Student: The target is a predicted dithiol-disulfide isomerase of the DsbA family, from Mycobacteriaceae.

Target sequence: MRTIEVFADVLCPFTHVGLRTLVDRRNRSGRTEPRLRIRAWPLELINGKPLDPHHVDAEIVALRAAVRPDLFTGLSVETFPTTSMAAYALTAAADRTGDPVLGEEVGLAVRHVLFEEGLDIGRSEIVAQIADRFGLKALDGKATSAAVEADWAEGRARGVIGSPHFLTEDGGSWFCPSLAISRDDVGNFVVAWKTDSEAFVESVFG

Starting binder: MLSFSDEDGFEFTFEVPIADLADRAEELAAEFQRRLGPDESALLVFTNTPLPGGRVRVRVVLSPEERRR

The two are predicted to dock like this:
């Protein structure tokens, strides 16, 4: 089974768009591979504080405006998770099975529940409901911390610089491919499509 | 062949159903890349205006890439 590694935070809206768009393209082409092996890039630990819901919402406005107006149908800043660790307990459990289909499906499901259904994946009872759908049990807190720290350390060693960061089997390293983000003159986020995104697609599917 | 600069940027508009936007954006990105040199890249900056019936009017501006991958 071919896989592509992606280091990403579960709360990153660029990752949600990036993974969904890539999977949609794979499916439209009639392919079943590569599958996503989704590794932790724990922004809350890296930054030393929870993600700011208003900052995330501002990114989402720009992503909807430029890229995927069909996504982010359920999210609100009032219910945004204060931690990603409960979700990592499940995604790490899925990765530990060594089943790349399961790992991908769980990684997509936690993001769908957050961004499209508006449920707080920082709460262990929400994560437990997702886990039940996949026949999994989330890891305990110590095992989760160890798995997340290991992914973070490996990502640093391999040159990961943010979320999402893809590492392809041909040796390619792609931080947030296809999309660029900047600020306009008044400070609003602007998201743009990169014209050279075909190199990333060829690295993934070629 | 299309060309661009920060000062002169190209822009145009089109309308599509919202469901087709990502596919259309991808087609445009590939089309412009084919018209650029192999070592060149650009950004397609979209500004979407919702229209009745699940459609969107898209204003597209080409600009130099500010960050590479």

Tutor: All structures and binding outcomes here are computed rather than measured.

Student: The first step edits the binder's first helix with L21V and E26A. Is this a better binder?

Tutor: No, the predictions put them on par. V21 rests against the target's P69, as leucine does. A26 gives up a salt bridge to the target's R25, which suggests that this charge pair is dispensable. We keep the starting design.

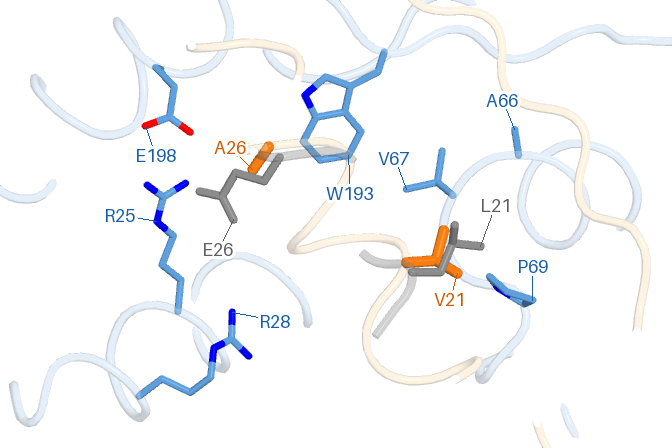
L21V and E26A near the target's P69 and R25, with old side chains gray, new ones orange and target residues blue. Each close-up shows one of several predicted models, with close polar atoms joined by dashes; some don't hold up in repeat predictions, and the text doesn't count them.

Student: With R69Y, in a binder loop, does it still hold onto the target as well?

Tutor: Yes, about as well in the predictions. The arginine has no stable target contact to lose, and the tyrosine variant cannot be placed reliably. We drop the edit.

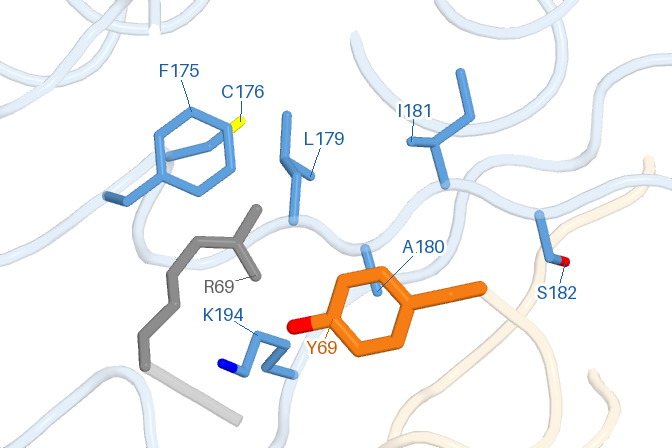
R69Y, overlaid on the earlier pose, with the target's F175, L179 and K194.

Student: Would E66D, also in a loop, outcompete the best design so far?

Tutor: Plausibly not; they look evenly matched. The glutamate makes no lasting target contact, so shortening it probably matters little, though the variant's pose is uncertain. The starting design stays.

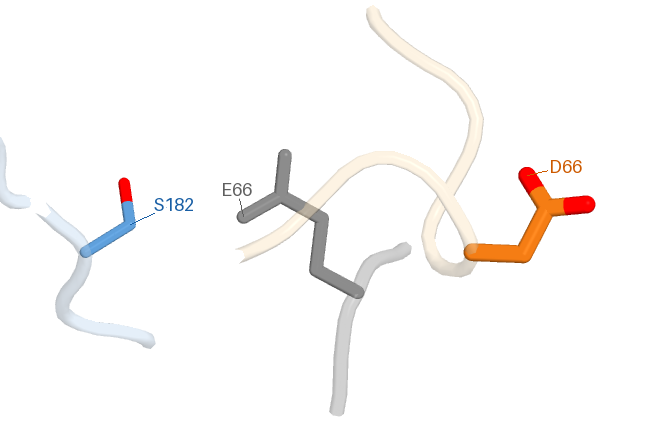
E66D, overlaid on the earlier pose, with the target's S182.

Student: How would you categorise N48I, on the binder's second strand?

Tutor: As strongly affinity-enhancing, by prediction. Asparagine touches the target's A65 and hydrogen-bonds to its backbone. Isoleucine makes a backbone-to-backbone bond with A65 and packs against A65, A66, V67 and P69. A branched, nonpolar side chain probably suits this hydrophobic patch, and it also favors strand geometry. We carry N48I forward.

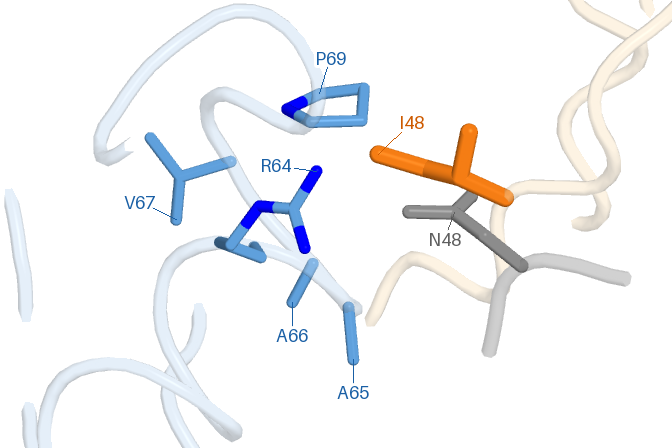
N48I beside the target's A65, A66, V67 and P69.

Student: Do A22P and E26F, in the first helix, make a better binder?

Tutor: Yes, a far better one is predicted. A22 only grazes the target, while proline sits against its T21 and R68. Phenylalanine trades glutamate's contact with R25 and hydrogen bond to S197 for packing on the target's T21, W193, S197 and V201. Burying more nonpolar surface probably helps, but neither edit can claim the gain alone. Both are kept.

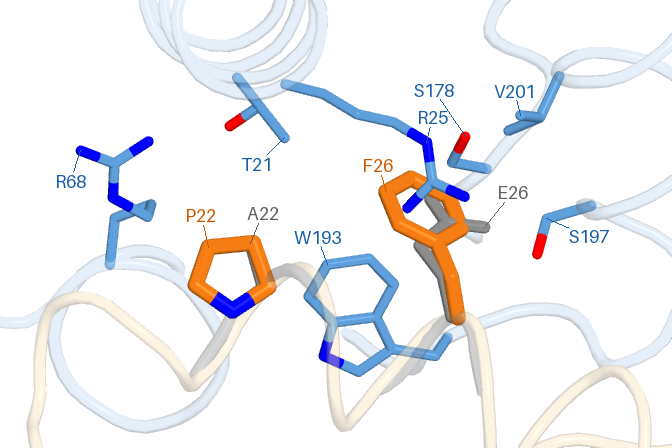
A22P and E26F with the target's T21, R68, W193, S197 and V201.

Student: Does the binder hold on as well with S41E, in the loop before its second strand?

Tutor: No, it is predicted to hold on far less well. Serine just brushes the target's T195 and D196. The variant has no dependable pose, but a negative charge beside D196 would plausibly be repelled. We keep serine.

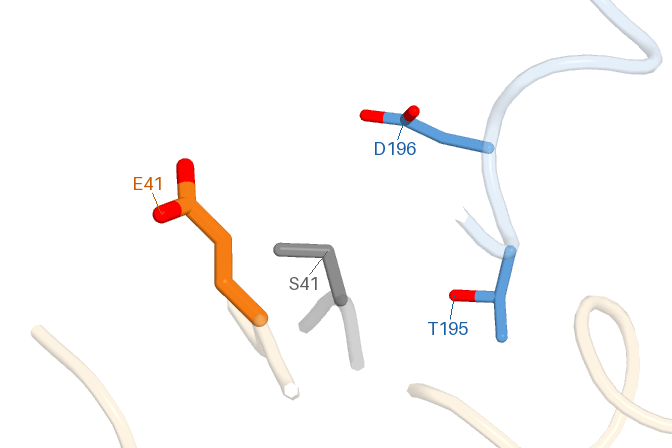
S41E, overlaid on the earlier pose, near the target's T195 and D196.

Student: Would S41E together with V45I outcompete the best design so far?

Tutor: No, it would plausibly lose by a wide margin. V45, on the second strand, only skims the target's V190 and A192, and the new pose is uncertain. S41E alone is costly, so we learn only that isoleucine fails to rescue it. Neither is kept.

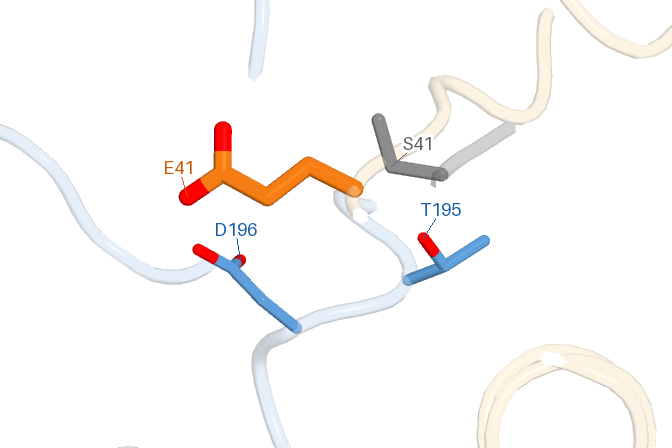
S41E near the target's T195 and D196.

Student: How would you categorise Q33R with S41E?

Tutor: As strongly affinity-reducing, by prediction. Q33, in the first helix, packs on the target's T195 and D196, hydrogen-bonding to T195 and the backbone of D196. Arginine hardly reaches either, despite its positive charge. E41 lies close to D196, supporting the idea of repulsion. Arginine's own share of the loss is unclear, and we drop both.

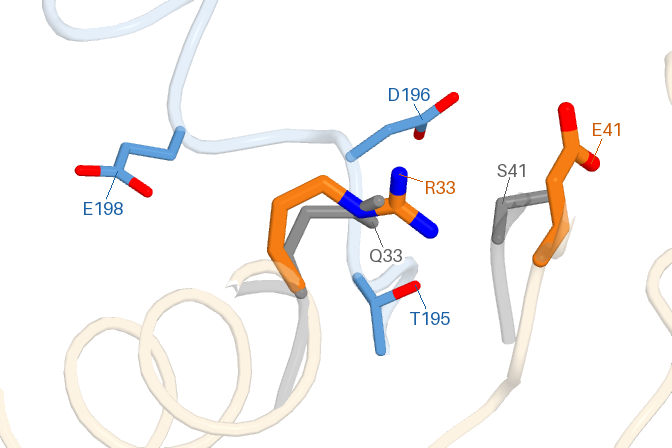
Q33R and S41E with the target's T195, D196 and E198.

Student: Is the version with L21I and D23Q, both in the first helix, a better binder?

Tutor: No, it is predicted to be much poorer. L21 here only lightly touches the target's V67 and P69, while D23 forms salt bridges with its R25 and R28. Neutral glutamine cannot replace those charge pairs. That is a likely cause, but the edits come together and the pose is unreliable. Both are discarded.

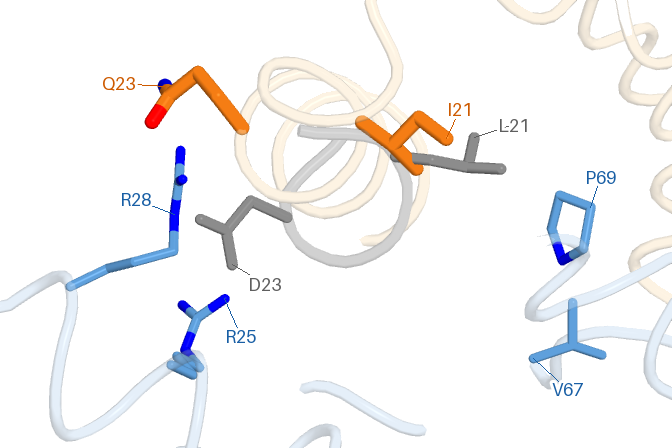
L21I and D23Q, overlaid on the earlier pose, with the target's R25, R28, V67 and P69.

Student: Does it hold on as well with F32Y and I48P?

Tutor: No, the predicted hold is far weaker, with no trustworthy pose. F32, in the first helix, scarcely meets the target's T195. I48 has its hydrophobic patch and backbone bond to the target's A65. Proline lacks a backbone NH and fits strands poorly, so it is the likelier culprit, though tyrosine may contribute. We keep neither.

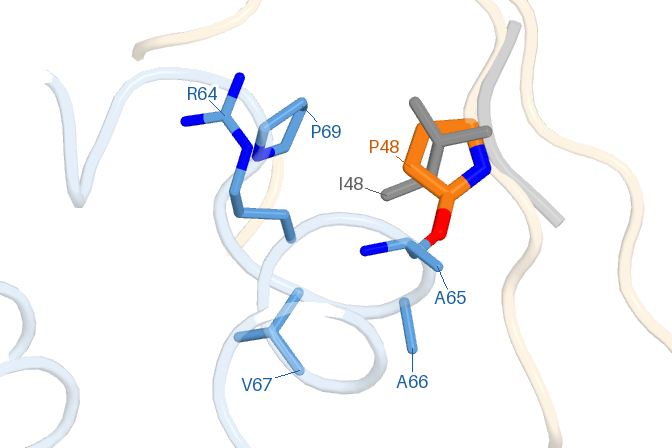
I48P beside the target's A65, A66, V67 and P69.

Student: Would I18F with D20Y, early in the first helix, outcompete the best design so far?

Tutor: No, it would plausibly lose heavily. F18 packs on the target's P69 and D70, as isoleucine does. Y20 lies against the target's R28 but forfeits aspartate's salt bridge. That lost pairing may outweigh the extra packing that appears elsewhere, though F18 could also be responsible. Both are dropped.

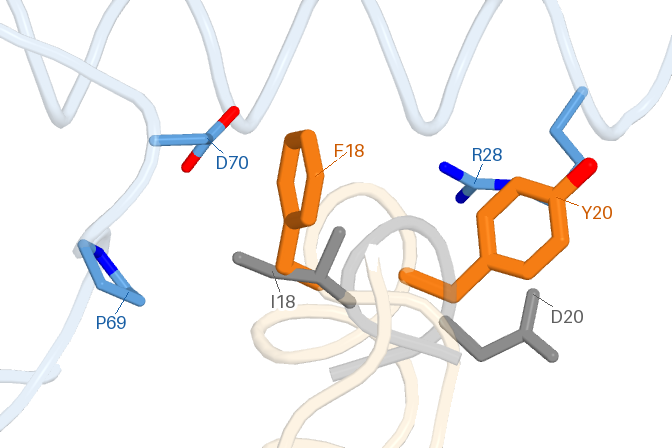
I18F and D20Y with the target's R28, P69 and D70.

Student: How would you categorise F26L with L62V?

Tutor: As affinity-neutral, by prediction. L26 keeps the target's W193 and V201, and exchanges T21 and S197 for R25, so an aromatic ring seems unnecessary. On the third strand, V62 loses leucine's faint touch on the target's T195. The best design so far stands.

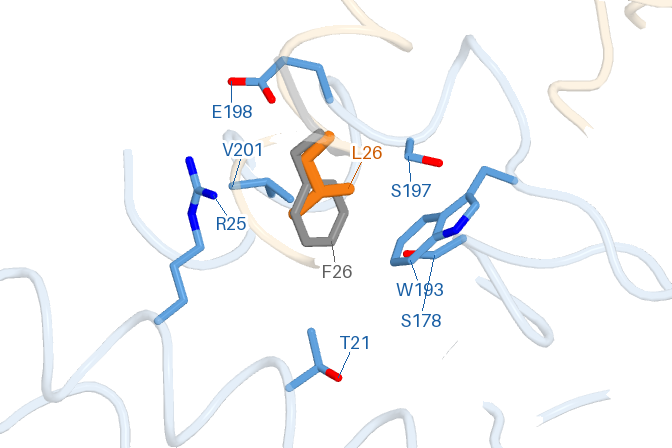
F26L among the target's T21, R25, W193, S197 and V201.

Student: Do P22A and L36R make a better binder?

Tutor: No, a far poorer one is predicted. Alanine loses proline's packing on the target's T21 and R68. In the loop after the helix, L36 grazes the target's T195, while arginine finds no steady partner. The pose shifts, breaking the binder's D20 salt bridge and Q33 bond to the target's D196 backbone. Proline may help seat the helix, but L36R could share the blame. We keep neither.

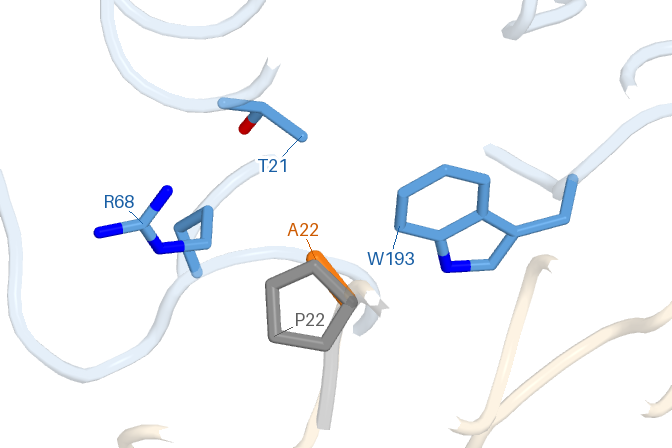
P22A with the target's T21, R68 and W193.

Student: Does it hold on as well with A25I and F32Y, both in the first helix?

Tutor: No, far less well in the predictions, and the pose is uncertain. A25 packs against the target's W193, where isoleucine may be too bulky. But F32Y, at the margin by the target's T195, now appears in two losing pairs and could be harmful itself. Both are dropped.

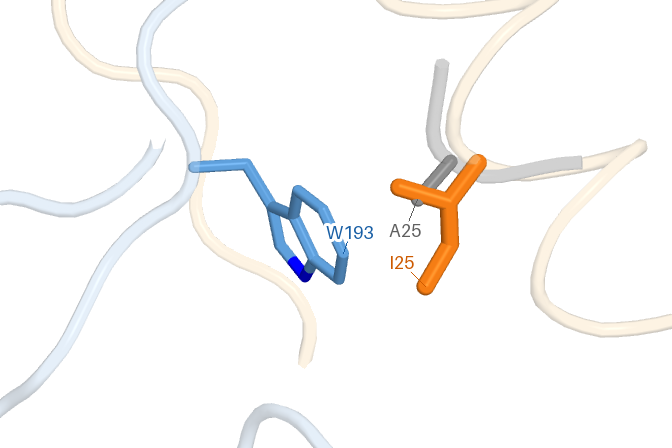
A25I, overlaid on the earlier pose, beside the target's W193.

Student: Would S5D with F26L outcompete the best design so far?

Tutor: Yes, plausibly it would. Loop position 5 has no steady target contact with either residue. L26 leaves the target's T21 and W193, keeps S197 and V201, and adds R25 and E198. The binder's P22 loses its packing on R68 but gains a backbone hydrogen bond to the target's R25. Since F26L with L62V only ties, the contacts do not settle which edit helps. Both are kept.

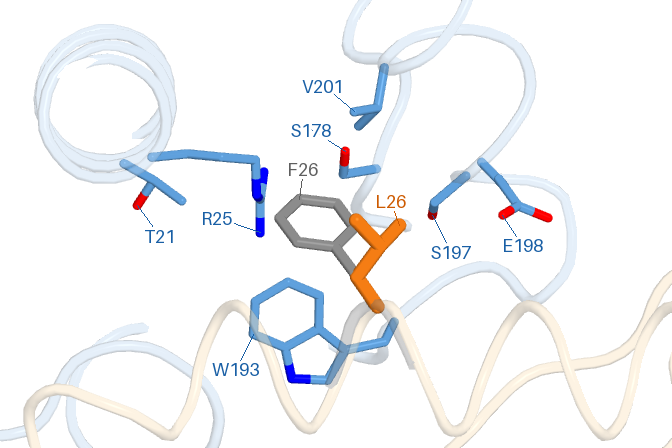
F26L among the target's R25, W193, S197, E198 and V201.

Student: Which design is best overall?

Tutor: The one carrying S5D, A22P, E26L and N48I. It is predicted to bind far better than the start, with a confidently modelled interface.

Final binder: MLSFDDEDGFEFTFEVPIADLPDRALELAAEFQRRLGPDESALLVFTITPLPGGRVRVRVVLSPEERRR

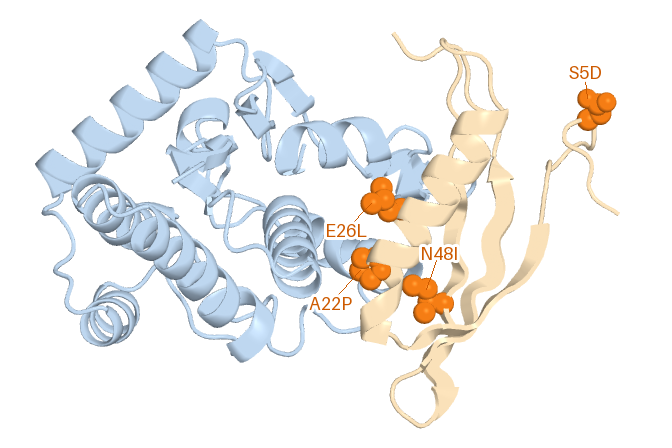
The final complex, with the target pale blue, the binder pale orange and side chains that differ from the start as orange spheres.

Student: What does this target want from a binder?

Tutor: The predictions favor a strand anchored by backbone bonds, from the binder's A42, L44 and I48 to the target's T195, W193 and A65, with L43 and F46 adding nonpolar packing. The clearest single lesson is isoleucine at 48, against the target's A65, A66, V67 and P69.

On the helix, they favor proline at 22, leucine or phenylalanine at 26 by the target's V201, and keeping alanine at 25 against its W193. They also favor retaining aspartates at 20 and 23 for the target's arginines, and glutamine at 33 for its T195 and D196. These helix preferences rest on paired edits, so they are less certain.

They argue most directly against glutamate at 41, beside the target's D196, and more tentatively against proline at 48, bulk at 25 and tyrosine at 32.